An aspartate on one of the target's helices sits in the thick of this interface, where the starting antibody Fv meets it with arginines and aromatic rings. The target is a transglycosylase SLT domain-containing protein from Actinomycetes, and the sequence here may be just one domain of it.

Target sequence: MSVSHQSLTGRVVESVAPTDPREIAMTLLPSYGWDSTQFSCLDQLYISESNWNPFATNASSGAYGIPQALPGKKMAAAGADWQTNPATQIEWGLDYIVSSYGTPCSAWSFKQGNDWY

Starting Fv: VH: DVQLQESGPSLVKPSQTLSLTCSVTGDSFGDRGWSWIRKFPGNRLEYMGFVYSNGNTIYNPSLKSRISITRDTSKNQYYLDLNSVTTEDTATYYCANRFLNYWGQGTLVTVSA VL: DIVLTQSPATLSVTPGNSVSLSCRASQSVDFLLHWYQQKSHESPRLLIKYTSSLESGIPSRFSGSGSGTDFTLSINSVETEDFGMYFCQQGLSRIGTFGGGTKLEIK

Co-folded model of the target and the binder:
């Protein structure tokens, strides 16, 4: 006899936040003046960092979340729900990119040349 | 566990520059910018602008070129200068982090002859 | 130029009853709508981000809903500590505009 973790008859996993982090980023980018070219660079950057997984953890360094913040708790500046909410992680990550590199394509270029960003 | 405190004059004469300081204490190393917001008599809120950690600024267009937000990271202080004030700039001024999830106590500034 | 219109301007309620506050945007802001509370002599306090995400430490009687242009803040079983001003803010712009506010007062 096996029992699922839910102990429920339903099969629905309730989502407390948008389930598609890429859609969240695409919604936010226009406010930064960034178009589809910048989104393409952001996509490559976040694929390389976390594959857009809001729970991604680097076992060696402890870097966390979609942008691989180090330490992850830096993302608390964007919201208390930073450990689970991809919108909070992405907003922090976009401001990190603005303040450190100016644009996603600049950040991606730096990452490609240095293997970190 | 960040604390923000506004300081500066409570009375400014028309045509002068309103200058305020925001002092930040506690753990703020994840923050990427600091904001100024004001509340007018009658409870209208206006987001004035913010400064990124690298010094770049984003300003509310309604303030045109009257606004300047600057920082001194060695003192962990952020500054608002609003030029050429009129009585319509009378408001409670708040500093906050970039995402507005923590705010200072606010300081009332009255612009009066 | 995104204008947020909050209604009603004043809402009188007896503690224990439930209320809903409306925020309407002049153009779509998608899910990027936030709610703040400001009690007398206090600073604004973030209640809800991204339409429906409750901020840490905010009582579960608060909830948010909506999308696009029409948003609602709901308070189930209002308590005396809930009286004050409520503001919505759009997060689509980096300089996000605020609504004009709704005053929640005791009936």
């Amino acid at each position: 006899m096996s029992v699922s973790h839910q102990s429920l008859t339903g099969r629905v996993v309730e989502s407390v936040a948008p389930t598609d982090p890429r859609e969240i980023a695409m919604t936010l980018l226009p406010s930064y003046g960034w178009d589809s070219t910048q989104f393409s660079c952001l996509d490559q950057l976040y694929i390389s960092e976390s594959n857009w997984n809001p729970f991604a953890t680097n076992a060696s360094s402890g870097a966390y979340g979609i942008p691989q913040a180090l330490p992850g708790k830096k993302m608390a500046a964007a919201g208390a729900d930073w450990q689970t909410n991809p919108a909070t992680q992405i907003e922090w990550g976009l401001d990190y990119i603005v303040s450190s590199y100016g644009t996603p394509c600049s950040a991606w270029s730096f990452k490609q040349g240095n293997d970190w960003y | 566990d960040v604390q923000l405190q506004e300081s500066g004059p409570s009375l400014v004469k028309p045509s002068q520059t309103l200058s305020l300081t925001c002092s930040v204490t506690g753990d703020s190393f994840g923050d990427r910018g600091w904001s100024w917001i004001r509340k007018f008599p009658g409870n209208r809120l206006e987001y004035m602008g913010f400064v990124y950690s690298n010094g770049n600024t984003i300003y509310n267009p309604s303030l045109k070129s009257r606004i300047s937000i600057t920082r001194d990271t060695s003192k962990n202080q952020y500054y608002l200068d609003l030029n050429s004030v009129t009585t319509e700039d009378t408001a409670t001024y708040y500093c906050a982090n970039r995402f507005l999830n923590y705010w200072g106590q606010g300081t009332l500034v009255t612009v009066s002859a | 130029d995104i204008v947020l219109t909050q209604s009603p301007a004043t809402l009188s309620v007896t503690p224990g009853n439930s209320v809903s506050l409306s925020c309407r945007a002049s153009q779509s802001v998608d899910f990027l709508l936030h709610w703040y509370q400001q009690k007398s002599h206090e600073s604004p306090r973030l209640l809800i981000k991204y339409t429906s995400s409750l901020e840490s430490g905010i009582p579960s009687r608060f909830s948010g809903s909506g999308s696009g242009t029409d948003f609602t803040l709901s308070i189930n079983s209002v308590e005396t500590e809930d009286f004050g001003m409520y503001f919505c803010q759009q997060g689509l712009s980096r300089i996000g505009t605020f609504g004009g506010g709704t005053k929640l007062e005791i009936k």

All structures and effects below come from computation, and no experiment has confirmed them. Numbering runs sequentially along each chain. Antibody residues are marked HC (heavy chain) or LC (light chain), and unmarked residues belong to the target, including that aspartate, D95. Each variant is compared with the parent sequence, meaning the best design up to that point.

The first variant is HC G30→D/LC R94→M. HC G30, in CDR-H1, makes a backbone hydrogen bond to W92, while LC R94, in CDR-L3, lies against S31 and Y32 and hydrogen-bonds to the S31 backbone. The predicted effect is neutral, so the parent stays. Both hydrogen bonds disappear, but methionine still covers S31 and Y32, suggesting that a long nonpolar side chain can do much of this arginine's job.

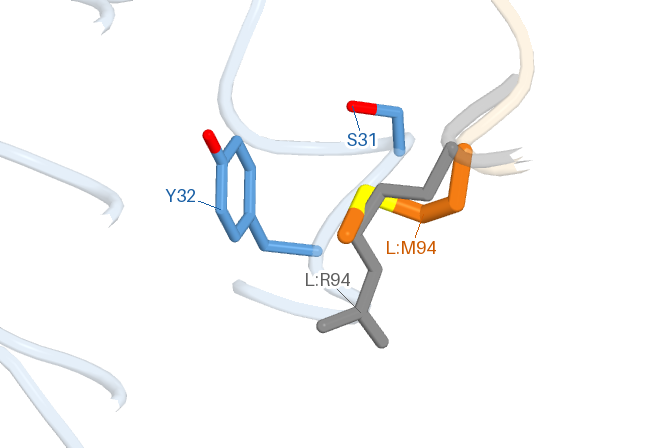
LC R94→M beside S31 and Y32, with the old side chain in gray, the new one in orange and target residues in blue. Only one of the repeated predictions is pictured each time, with dashes for its possible hydrogen bonds; a bond that most other predictions lack is treated as absent in the text.

HC G30→L/HC F99→M changes the same glycine along with the CDR-H3 phenylalanine that rests on A78, E91 and D95. The pair is predicted to destabilize the complex severely. Leucine touches A77, methionine keeps A78 and E91 but loses D95, and HC N101 drops its hydrogen bond to the A77 backbone. A flexible chain may replace the flat ring poorly, though the leucine could also be responsible.

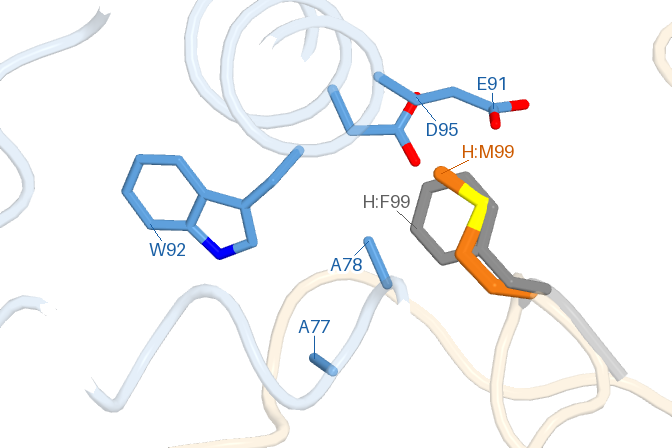
HC F99→M with A77, A78, E91, W92 and D95.

In HC D27→N/HC N97→Y, the CDR-H1 aspartate only grazes K73, and the CDR-H3 asparagine hydrogen-bonds to the A77 backbone. This is expected to hurt badly, and the Fv has no reliable placement on the target. Tyrosine may be too bulky for a spot so near the target's main chain, but the edits are not separated.

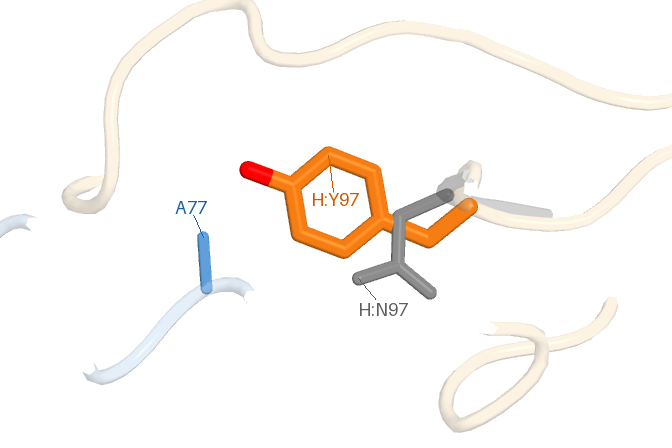
HC N97→Y next to A77.

HC N54→D/LC Y50→N alters the second CDR of each chain. HC N54 contacts S99 and hydrogen-bonds to its backbone; LC Y50 covers A87 and E91 and hydrogen-bonds to E91. The predicted effect is strongly negative, with the binding position left uncertain. Aspartate lacks the amide's hydrogen-bond donor and asparagine lacks the tyrosine's reach, so either loss could matter.

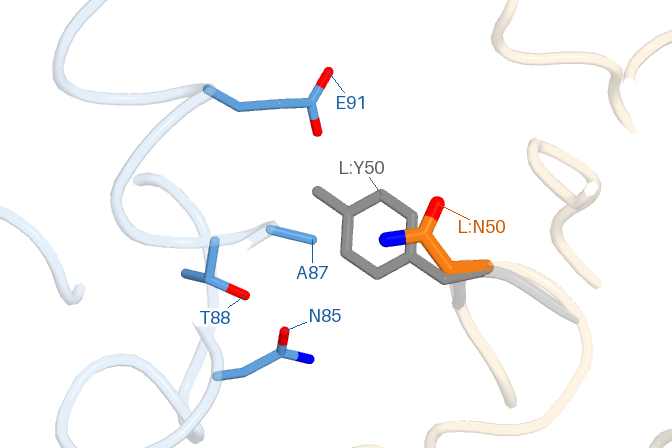
LC Y50→N, overlaid on the parent's pose, with N85, A87, T88 and E91.

Next is HC Y52→L/LC K49→G. The CDR-H2 tyrosine leans on D95 and V98. The lysine, a framework residue, forms a salt bridge with D81 and hydrogen bonds to T88 and the A78 backbone. A large destabilization is predicted, and no dependable pose emerges. Glycine can replace none of the lysine's side-chain interactions, and losing the ring probably adds to the cost.

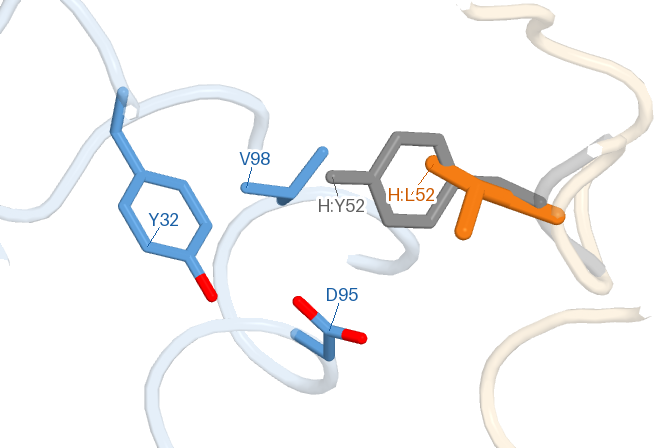
HC Y52→L, overlaid on the parent's pose, with Y32, D95 and V98.

HC Y52→L/HC R98→L pairs that tyrosine edit with one at the CDR-H3 arginine that salt-bridges D95. It is expected to hurt a great deal, and the docking is again unresolved. Two leucines would give the D95 carboxylate greasy neighbors and no charge compensation, a plausible reason for the result.

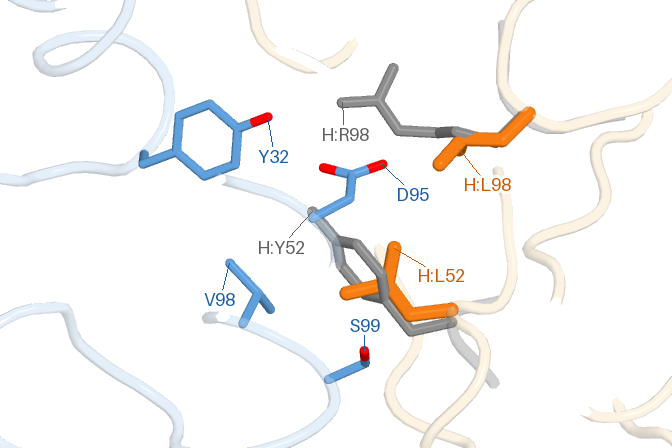
HC Y52→L/HC R98→L, overlaid on the parent's pose, with Y32, D95, V98 and S99.

With HC N54→H/HC Y102→I, the residues replaced are the asparagine bonded to S99 and a CDR-H3 tyrosine that just brushes A77. The predicted effect is large and negative. Histidine hardly reaches S99 and the backbone hydrogen bond is gone, while isoleucine makes no stable contact. The lost bond is the visible explanation, although HC Y102 might also support its own loop.

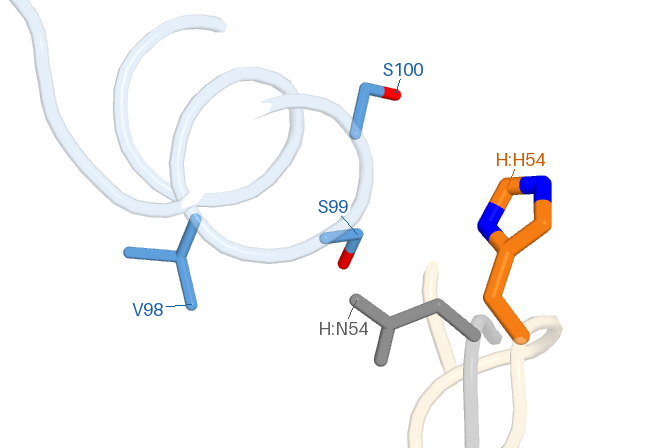
HC N54→H with V98, S99 and S100.

HC Y52→N/HC N101→D changes the ring over D95 and V98, plus the other CDR-H3 asparagine that hydrogen-bonds to the A77 backbone. This variant is predicted to destabilize the complex greatly, and its pose cannot be trusted. The shorter side chain likely leaves V98 uncovered, and a carboxylate would be a poor partner for a backbone carbonyl.

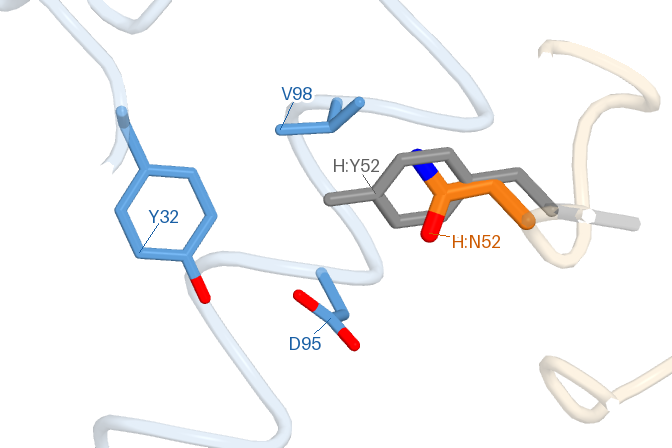
HC Y52→N, overlaid on the parent's pose, with Y32, D95 and V98.

HC Y52→F, on its own, removes only the hydroxyl from that same ring at D95 and V98. The edit is expected to hurt, though more moderately. Phenylalanine keeps V98 but loses D95, and HC F99 picks up A77. Since nothing else is edited, the hydroxyl itself appears useful, probably as a polar neighbor for the carboxylate.

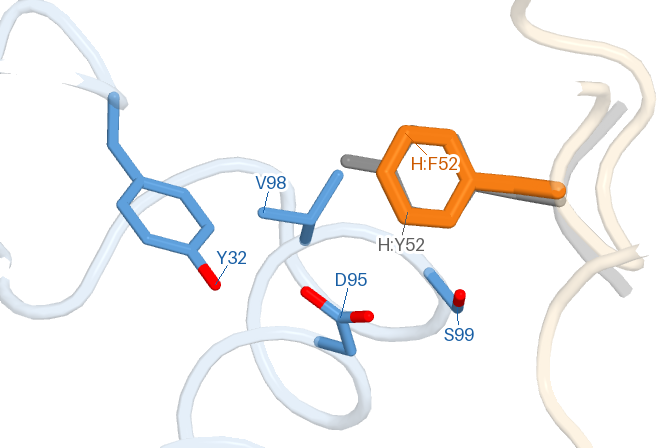
HC Y52→F with Y32, D95, V98 and S99.

HC I58→S edits a CDR-H2 residue that has no consistent contact with the target. The predicted effect is positive, and this becomes the parent sequence. Serine makes no contact either, but HC Y52 now hydrogen-bonds to D95 and touches S99, while HC R32 leaves D95 and bonds to S100. The benefit looks indirect, perhaps because a smaller neighbor lets the tyrosine settle.

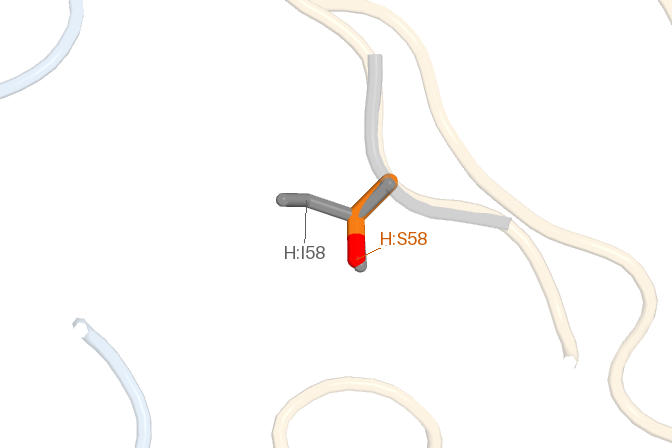
HC I58→S, with the old binder overlaid on the new pose and no target residue near enough to draw.

HC G30→S/LC R94→K revisits the glycine bonded to W92 and the arginine that, in this parent, rests on Y32. The pair is predicted to destabilize the complex. Lysine keeps Y32 and HC S53 gains a hydrogen bond to S99, but the W92 bond goes and HC F29 comes away from P71, K73 and K74. CDR-H1 may have shifted, although the earlier variant with aspartate there came out even, so glycine is not strictly required.

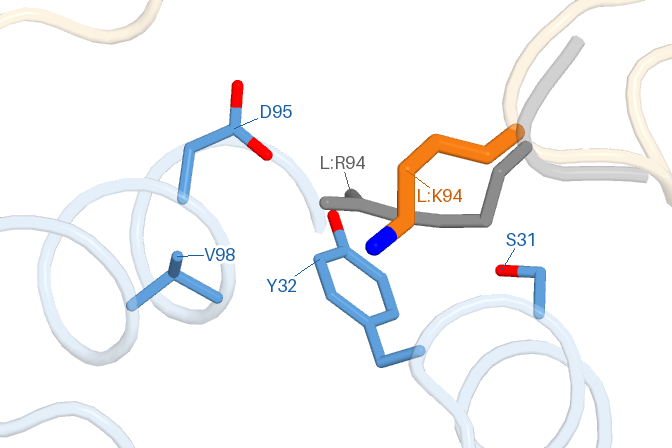
LC R94→K with S31, Y32, D95 and V98.

HC R32→Q/LC D30→Y changes the first CDR of each chain. The arginine lies against Y96 and hydrogen-bonds to S99 and S100, and the aspartate touches T27. Together the edits are expected to help, and both carry forward. Glutamine only skims A77, tyrosine keeps T27, and HC S53 bonds to S99, while CDR-H1 loses the W92 bond and its contacts with P71 and K73. An aromatic ring may suit the helix around T27 better than a charge, but the contacts do not clearly explain the gain.

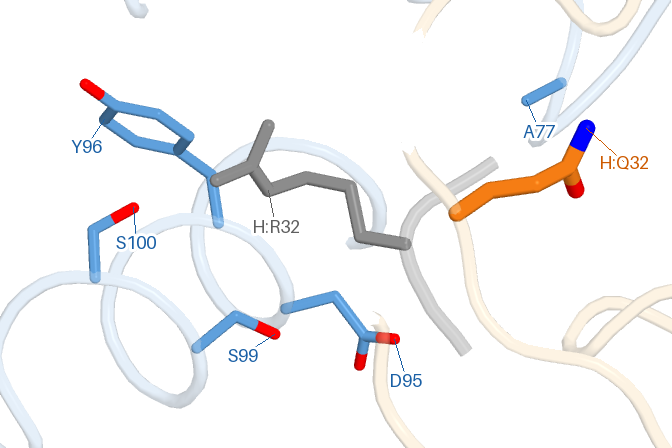
HC R32→Q with A77, D95, Y96, S99 and S100.

In HC G33→P/LC S93→T, neither original residue, in CDR-H1 or CDR-L3, touches the target steadily. The variant is predicted to stabilize the complex and takes over as the parent sequence. Proline makes glancing contact with D95, as threonine does with S31. HC R98 adds a hydrogen bond to Y32, HC Y52 regains S99 and HC F29 regains K73, while HC S53 loses its bond. Proline may stiffen the loop in a useful shape, though threonine could share the credit.

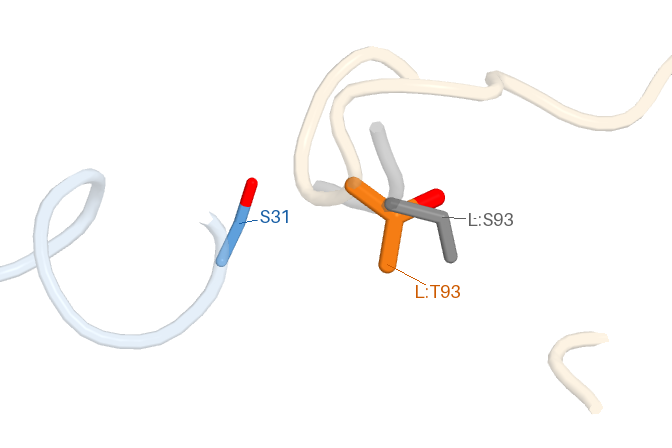
LC S93→T beside S31.

HC R98→V/LC F31→E replaces the arginine holding D95 and Y32, and a CDR-L1 phenylalanine nestled among A17, P18, I24 and A87. The predicted effect is sharply negative. The Fv adopts a different pose, with valine against M26 and glutamate lacking any steady partner. Removing a salt bridge while offering a charge to a nonpolar patch probably undermines the original fit from both sides.

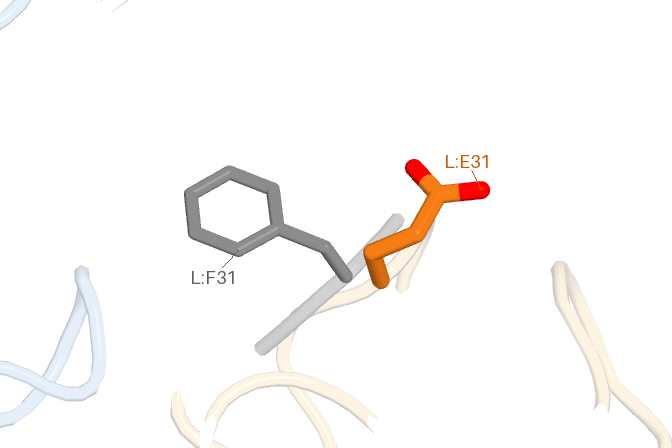
LC F31→E, with the old binder overlaid on the new pose and no target residue near enough to draw.

LC S53→T adds a methyl group to a CDR-L2 serine at the fringe of D81 and N85. It is expected neither to help nor to hurt, and is not kept. Threonine makes the same faint contacts, as one might expect for a conservative edit at the rim.

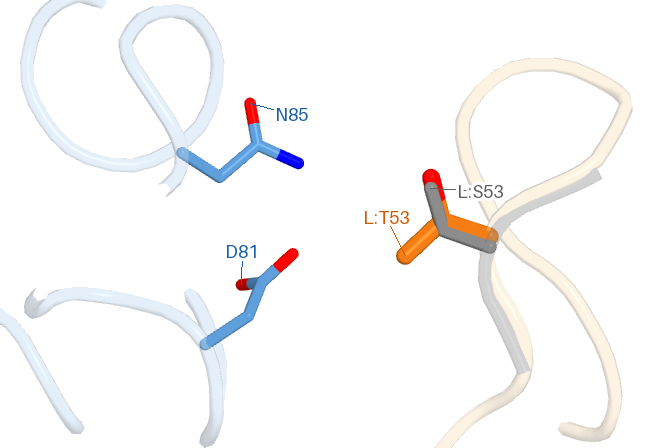
LC S53→T near D81 and N85.

HC F29→D swaps the CDR-H1 ring lying across P71, K73 and K74 for an acid. Predicted stability is essentially unchanged, so the parent stands. Aspartate retains only K74, and LC L92 gains a backbone hydrogen bond to S31. Attraction to the nearby lysines might offset the lost packing, or this edge may simply contribute little.

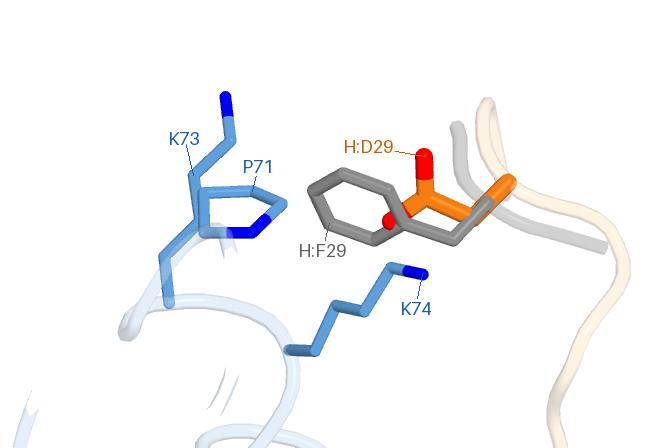
HC F29→D with P71, K73 and K74.

HC N56→L edits a CDR-H2 asparagine that is scarcely in contact with V98. The predicted effect is negligible, and the edit is left out. Leucine also only grazes V98, so its hydrophobicity seems to go unused; elsewhere, HC F29 trades K73 for A76 and A77.

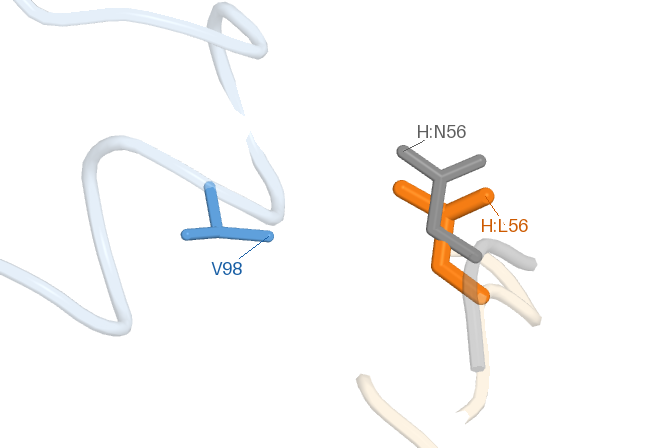
HC N56→L near V98.

The best design overall carries HC R32→Q/HC G33→P/HC I58→S/LC D30→Y/LC S93→T. It has a confidently modelled interface and is predicted to stabilize the complex far more than the starting Fv does.

Final Fv: VH: DVQLQESGPSLVKPSQTLSLTCSVTGDSFGDQPWSWIRKFPGNRLEYMGFVYSNGNTSYNPSLKSRISITRDTSKNQYYLDLNSVTTEDTATYYCANRFLNYWGQGTLVTVSA VL: DIVLTQSPATLSVTPGNSVSLSCRASQSVYFLLHWYQQKSHESPRLLIKYTSSLESGIPSRFSGSGSGTDFTLSINSVETEDFGMYFCQQGLTRIGTFGGGTKLEIK

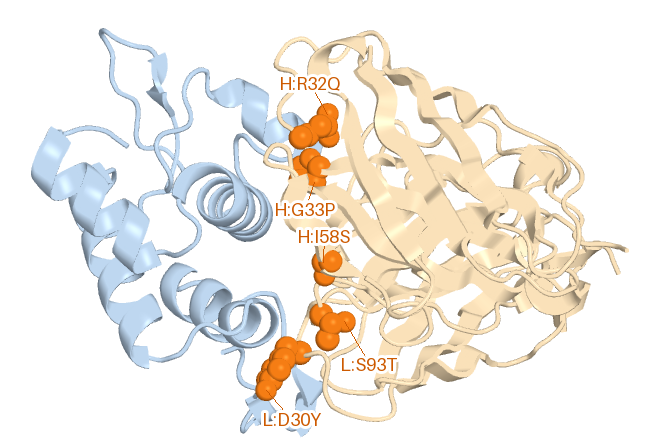
The whole final complex, with the target in pale blue, the binder in pale orange and side chains that differ from the start as orange spheres.

For this target, the predictions favor polar partners around D95: an arginine at HC 98 that also reaches Y32, and a tyrosine at HC 52 whose hydroxyl meets the carboxylate while its ring covers V98. They favor small amides at HC 54, HC 97 and HC 101 for the backbone at S99 and A77, and a lysine at LC 49 for D81, T88 and A78. Aromatic rings belong at HC 99 and LC 50 over E91 and the neighboring alanines, and at LC 31 in the nonpolar patch by I24. Among these positions, only HC Y52 is tested alone, so the rest depend on paired edits and modelled contacts.

Around that core, the predictions favor serine at HC 58, glutamine at HC 32 together with tyrosine at LC 30, and proline at HC 33 together with threonine at LC 93. HC 29, HC 56 and LC 53 each tolerate the edit tried. The changes to avoid are stripping polar groups from around D95, replacing the backbone-binding asparagines with bulky or acidic residues, shrinking the central rings or the lysine, and putting a charge into the nonpolar patch.